# Mutating an antibody against a Limosilactobacillus DUF1659 protein

The target, a DUF1659 domain-containing protein: MQMVRNFKSAKIQLTLTNSEHPKGVKHPFNNIIEDVTNEQVAQFSAAIEMLTAEKCLDTDIIVTSQVAMNN

The starting antibody Fv: VH: EVQLVESGGGLVQPGRSLRLSCTASGFTSPIIIVDWVRQAPGKGLEWVAEILTYKILIHTEYAESVKGRFTISRDDSKSIVYLQMNSLRTEDTALYYCTRAGALRTGGVYGLAFDVWGKGTTVTVSS VL: DIQMTQSPSSVSASVGDRVTITCRASQSISSYFNWYQQKPGKAPKLLIYKASTLQSGVPSRFSGSGSGTDFTLTISSLQPEDFASYFCQQYYDGISTFGGGTKVEME

Computed backbone of the complex, before any changes:
């Protein structure tokens, strides 16, 4: 009996701040590819800062996998 | 100039599928945000779905009323956004607008809003 | 999900009248809030973004106010071209909801 971990989804979550939200608000970006690199995430963060005129305090990569029994 | 042109609307029976296209041109930002908004005859505006793309990064969101039935996607090579509508219901009957969420700035104030709209394409779901 | 309750659903007014339209959000949305105008047979047009900032080309008789849950659009002196439907929108956290709309019609 063996356990198999199957990739289900990934998302990037940015914590963005401005004068209205000095402690930050979390913004999810769903449906990210499984093998996103740190460089790709950093470039995305910078692009979002430019788009929104907000500062990114934190970045999280959240991966969801399903564990199934394979006989 | 950003221009959006919808196509693919038509008359279909309940339970069937239809794919809408939005041809988008004139984007200069590396982040591209396109939404579908629908309006049933004589009714208000209802947001349907959003796609955000940045290089290989893609983000999608859906209204609860269409989750599991509708899929938004983008063909990078042709700058076309699609709305695949499956398991159509009579309440999906509407004029479907393609719209762009633009980053707007005036005197230091920043906002994101639907600042460019297509003319819409009509979907009629009727037996 | 965030509901937007827009009122009134319609208003009859004359040229020169002051018209006020309100929207209430079911939870705080800060100022992530926009107003749109729609004339019959046309696509919506952005009027105000970030609750109170006029989009380029929008006449100064339009103004928006509010933050959090309560928002107001005011037309200070109604003009003939302002007879239209108006919709509020919350655009908080990438998910959007519109109010039910307000039809402004000639008395």

Antibody residues are marked HC (heavy chain) or LC (light chain) and numbered sequentially along each chain. Unmarked residues belong to the target.

The heavy chain covered a largely hydrophobic helical surface around F44, A47 and L51, plus the neighboring stretch from F29 to N31. The light chain faced the more polar loop residues E20, H21 and E54. All structures and binding outcomes here were computed, not measured.

## Round 1: HC L52V

The predicted interaction between the target and the HC L52V variant suffered. Leucine had rested against F29 and F44, whereas the variant could not be placed confidently. Valine may be too short to reach this aromatic patch.

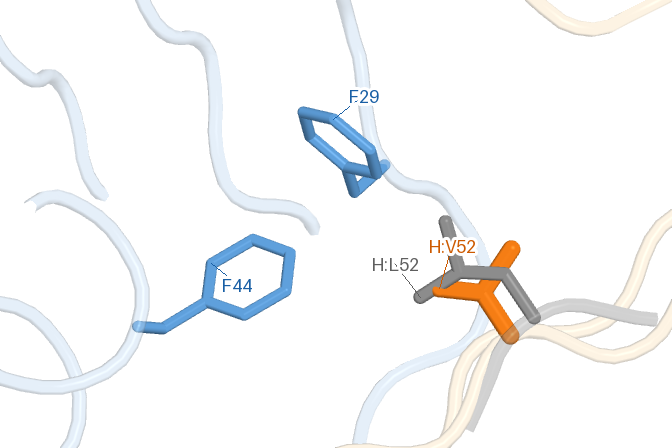
HC L52V near F29 and F44, with the old side chain gray, the new one orange and target residues blue. Dashes in these pictures mark polar contacts in a single prediction; the text counts only contacts that most of the models share.

## Round 2: LC K50R

With LC K50R, the antibody was predicted to bind about as tightly. Arginine preserved lysine's salt bridge to E20, suggesting that either positive side chain serves. Lysine stayed.

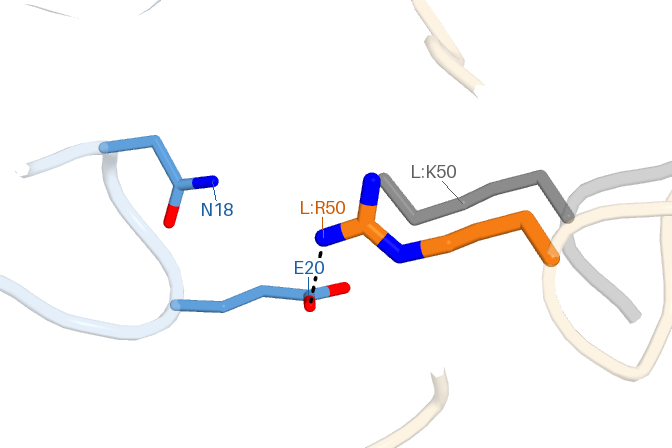
LC K50R beside N18 and E20.

## Round 3: HC H59L + LC S30R

Modelling HC H59L + LC S30R suggested far poorer binding. Histidine had lain against F29 and N30 and hydrogen-bonded to the N30 backbone, while serine had bonded to E20 and H21. No reliable binding arrangement emerged, and neither mutation can be blamed alone.

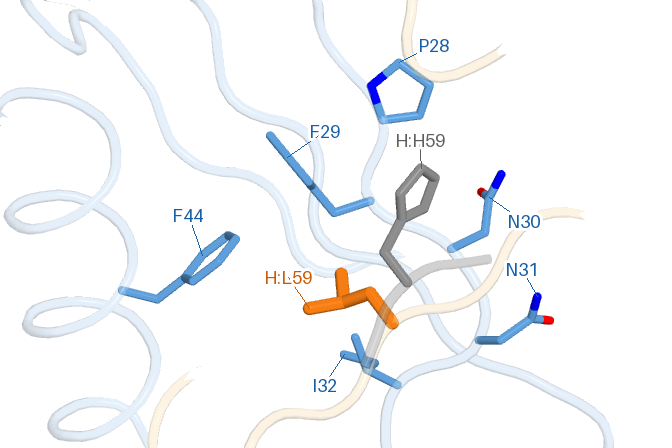
HC H59L near F29, N30 and N31.

## Round 4: HC L57I

HC L57I was a probable improvement in predicted binding. Both side chains touched I12 and F44, so the contacts do not explain the gain, though isoleucine's branching may fit this hydrophobic spot better. This became the best design so far.

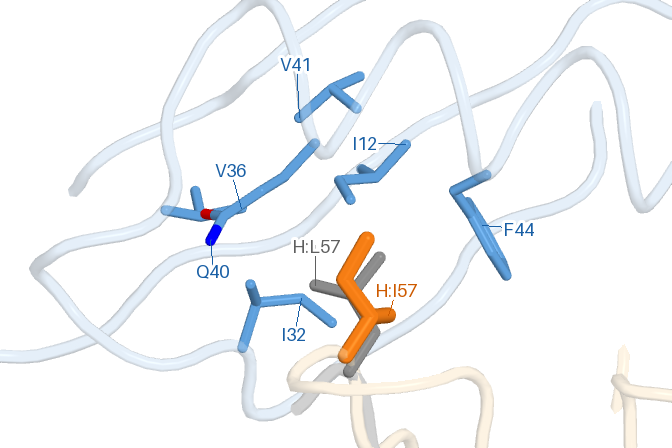
HC L57I among I12, I32, V36 and F44.

## Round 5: HC R105T + HC Y110S

The computed interaction was essentially unaffected by HC R105T + HC Y110S, and neither was kept. Threonine lost arginine's hydrogen bond to the M50 backbone. Tyrosine had spanned L51, T52 and A53 and bonded to the L51 backbone, whereas serine touched T52 and bonded to its backbone. LC Y32 also lost its H21 bond. The bulky heavy-chain residues seemed dispensable.

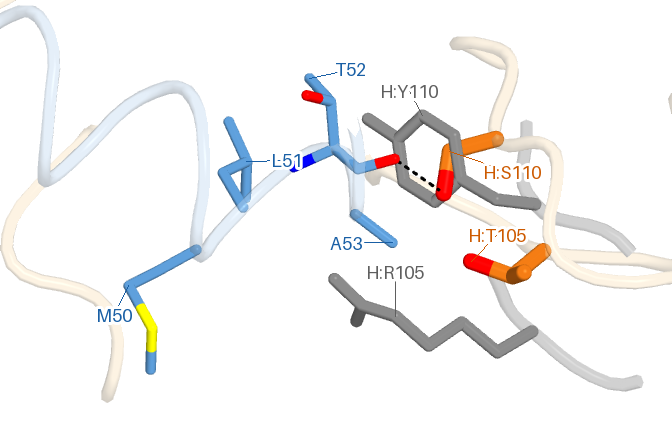
HC R105T + HC Y110S beside M50, L51, T52 and A53.

## Round 6: HC L52T

With HC L52T, the antibody was expected to bind far less tightly. Leucine's fit against F29 and F44 gave way to an uncertain complex. Threonine is short like valine but also polar, a plausible further handicap beside aromatic rings.

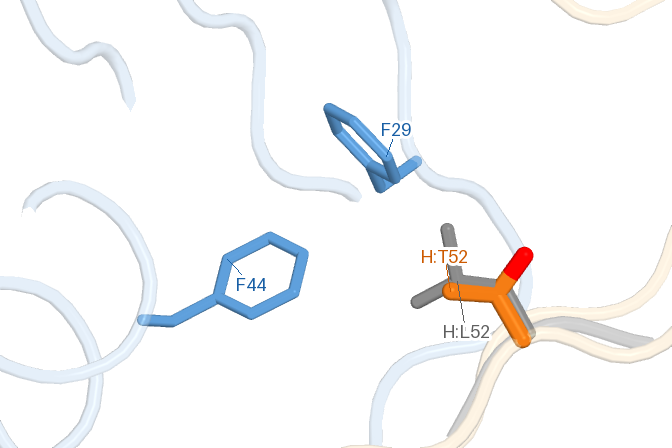
HC L52T near F29 and F44.

## Round 7: LC S31G + LC Y32F

Modelling LC S31G + LC Y32F pointed to much poorer binding. Serine had hydrogen-bonded to E20, and tyrosine to H21 and E54, but neither replacement held a steady contact. LC S30 also lost its E20 bond, although LC D93 gained one to H27. Removing both hydroxyls probably loosened this loop's hold on the polar patch.

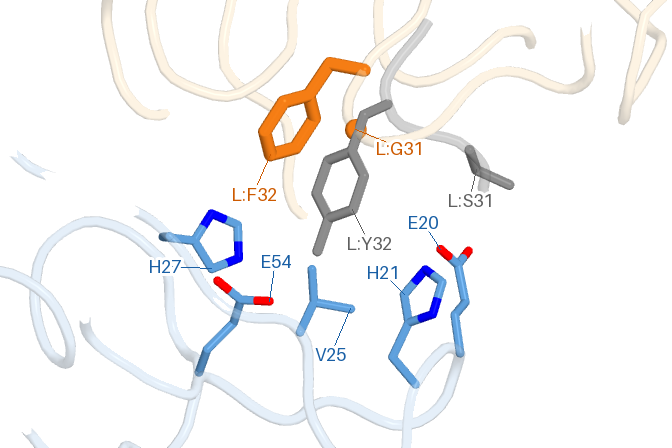
LC S31G + LC Y32F near E20, H21 and E54.

## Round 8: LC Y32H

LC Y32H was a probable setback for predicted binding. Histidine retained neither tyrosine's contact with H21 nor its hydrogen bonds to H21 and E54. The shorter ring perhaps could not reach partners that mattered in this version of the loop.

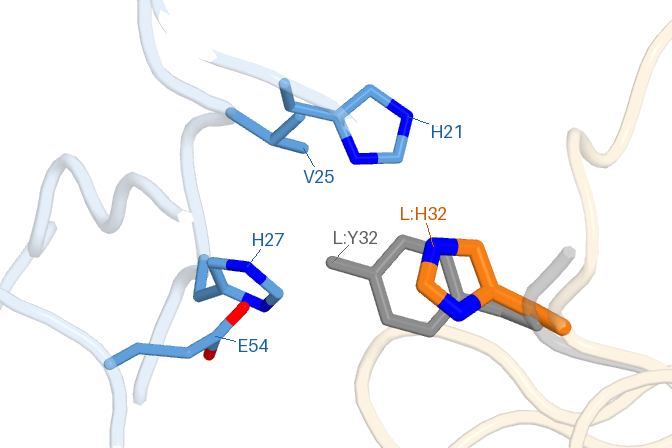
LC Y32H near H21, V25, H27 and E54.

## Round 9: HC H59N

The modelled interaction weakened with HC H59N. Asparagine kept the F29 contact and the bond to the N30 backbone, but no longer nestled against N30. Elsewhere, LC Y32 lost its H21 bond and LC Y92 left V25, while LC D93 bonded to H27. Histidine may combine shape and polarity better than asparagine or leucine.

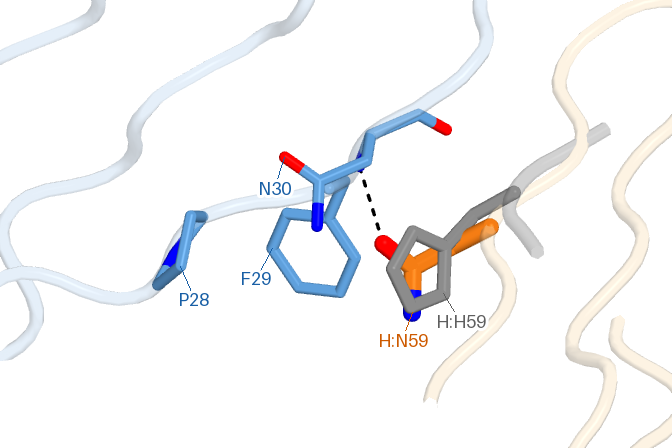
HC H59N beside P28, F29 and N30.

## Round 10: HC G108D + LC Y32K + LC Y92F

With HC G108D + LC Y32K + LC Y92F, the antibody was predicted to bind more tightly. Lysine exchanged tyrosine's contacts with H21 and E54 for a salt bridge to E54. Phenylalanine kept the V25 contact and added H21. HC position 108 had no lasting contact before or after.

The backbones of HC T60 and LC S31 gained hydrogen bonds to N30 and E20, respectively, and LC S30 settled against E20. Charge pairing and closer packing may both have helped, but no mutation was isolated. All three joined HC L57I in the best design so far.

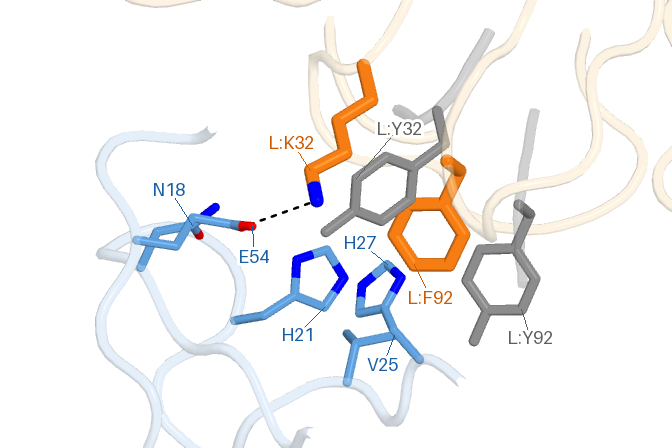
LC Y32K + LC Y92F near H21, V25 and E54.

## Round 11: HC I58Q + LC S30F

Modelling HC I58Q + LC S30F suggested far better binding, and both were carried forward. Where serine had touched only E20, phenylalanine spread across E20, H21 and V25. HC position 58 kept its backbone bond to N31 and added a backbone-to-backbone bond there. HC I56 formed a similar bond with I33, and HC H59 gained contact with N30.

Meanwhile, HC L52 left F44, HC K55 lost its Q43 bond and LC F92 left H21. Strand-like pairing and broader aromatic coverage plausibly outweighed these losses, though their shares are unknown.

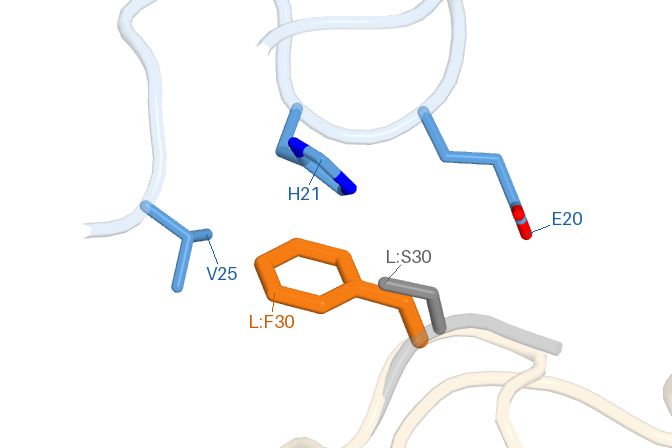
LC S30F beside E20, H21 and V25.

## Round 12: HC A103P

HC A103P was a probable wash in the predictions. Proline sat against L51 as alanine had, so either small nonpolar residue seemed adequate. Alanine stayed.

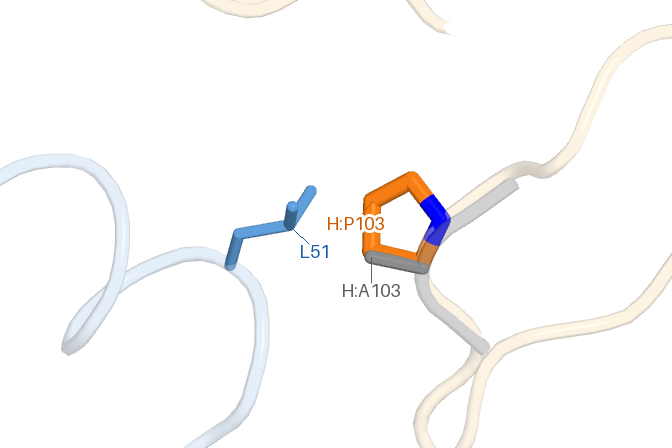
HC A103P beside L51.

## Round 13: HC Y110H + LC K32Y

The predicted interaction was little changed by HC Y110H + LC K32Y, and the pair was not adopted. Histidine maintained the A53 contact. The light-chain tyrosine still touched H21 and replaced the salt bridge with hydrogen bonds to N18, H21 and E54, possibly an even trade. HC R105 also bonded to the M50 backbone.

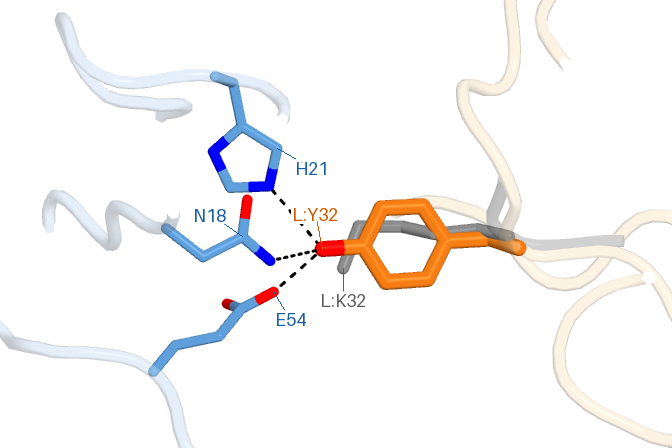
LC K32Y near N18, H21 and E54.

## Round 14: HC Y110S + LC K32N

With HC Y110S + LC K32N, the antibody was expected to bind about as tightly, so the best design so far stood. Serine swapped the A53 contact for a bond to the T52 backbone. Asparagine let go of H21 and E54, LC F30 lost V25, and LC F92 picked up H27. The contacts do not explain this tolerance, but the salt bridge appeared nonessential here.

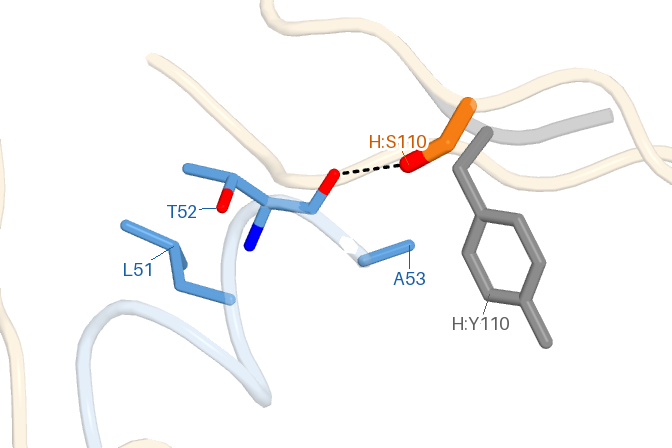
HC Y110S beside L51, T52 and A53.

## Round 15: HC Y54F + LC F30S + LC D93S

Modelling HC Y54F + LC F30S + LC D93S indicated poorer binding. The heavy-chain ring still met Q43, F44 and A47, and HC L52 regained F44. However, LC S30 offered only a bond to H21 in place of phenylalanine's broad coverage, and LC S93 merely grazed H27, where aspartate had hydrogen-bonded. The light-chain losses are the likelier cause, though neither was tested alone.

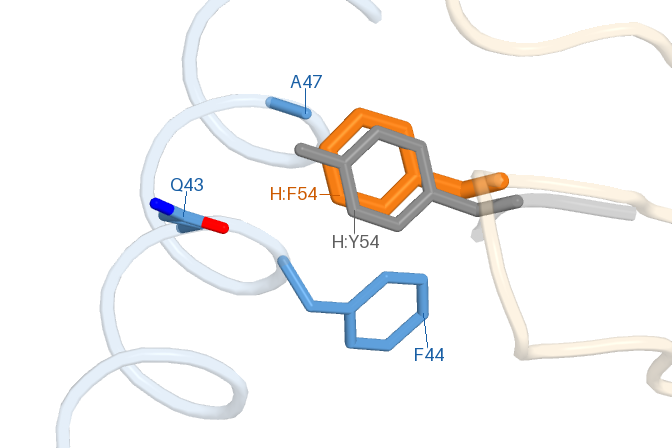
HC Y54F beside Q43, F44 and A47.

## Round 16: HC Q58I + LC K32Y + LC D93S

HC Q58I + LC K32Y + LC D93S was a probable impairment of predicted binding. Isoleucine lost the backbone bonds to N31 and only brushed N31 and I32. Bonds from HC I56 to I33 and from HC H59 and HC T60 to N30 also disappeared. Serine gave up the H27 bond and scarcely reached F29.

Tyrosine replaced the salt bridge with bonds to H21 and E54 and also touched H27, while HC L52, HC K55 and HC E61 regained F44, Q43 and N30, respectively. Since LC K32Y was tolerated in round 13, disrupted backbone pairing or the lost H27 bond seems more likely responsible.

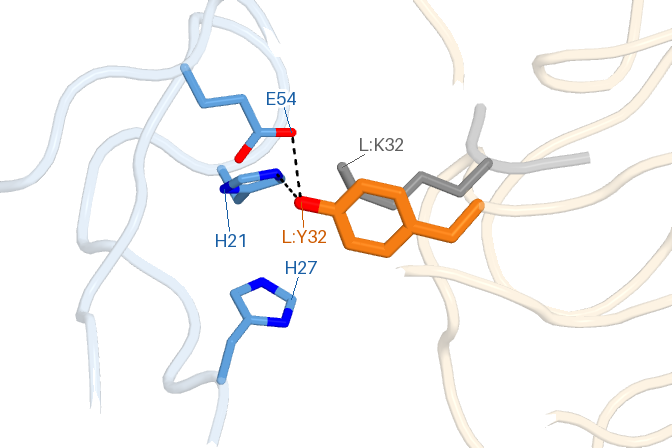
LC K32Y near H21, H27 and E54.

## The best design

The round 11 design was best overall, with far better predicted binding than the start and a confidently modelled interface. It carried HC L57I + HC I58Q + HC G108D + LC S30F + LC Y32K + LC Y92F.

Its sequence: VH: EVQLVESGGGLVQPGRSLRLSCTASGFTSPIIIVDWVRQAPGKGLEWVAEILTYKIIQHTEYAESVKGRFTISRDDSKSIVYLQMNSLRTEDTALYYCTRAGALRTGDVYGLAFDVWGKGTTVTVSS VL: DIQMTQSPSSVSASVGDRVTITCRASQSIFSKFNWYQQKPGKAPKLLIYKASTLQSGVPSRFSGSGSGTDFTLTISSLQPEDFASYFCQQYFDGISTFGGGTKVEME

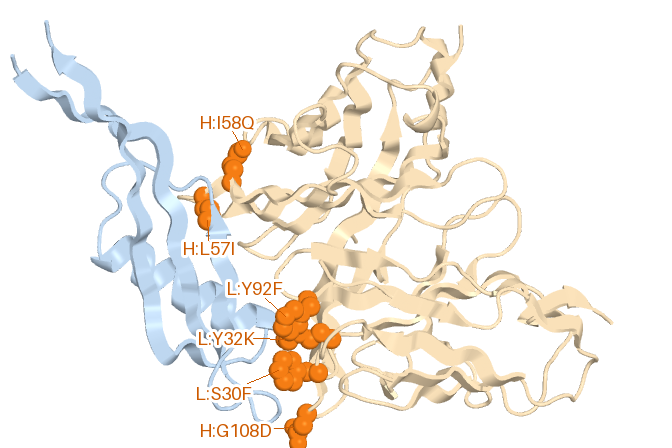
The final complex, with the target pale blue, the antibody pale orange and mutated side chains as orange spheres.

## What this target wants

The predictions favor hydrophobic side chains over F29 and the helix: leucine at HC 52 and isoleucine at HC 57, with HC I31, HC Y54 and a small residue at HC 103 alongside. Along N30 to I33, they favor backbone pairing, seen with glutamine at HC 58, and histidine at HC 59.

On the light chain, the favored combination puts phenylalanines at LC 30 and LC 92 against V25, serine at LC 31 and a positive charge at LC 50 near E20, and aspartate at LC 93 near H27. Most of that evidence comes from grouped mutations. Lysine or tyrosine suits LC 32, although asparagine was tolerated in one pairing, and HC 110 appears permissive.

The predictions argue against short, beta-branched residues at HC 52, replacing HC H59, histidine at LC 32, and stripping the polar groups from LC 31 and LC 32 together.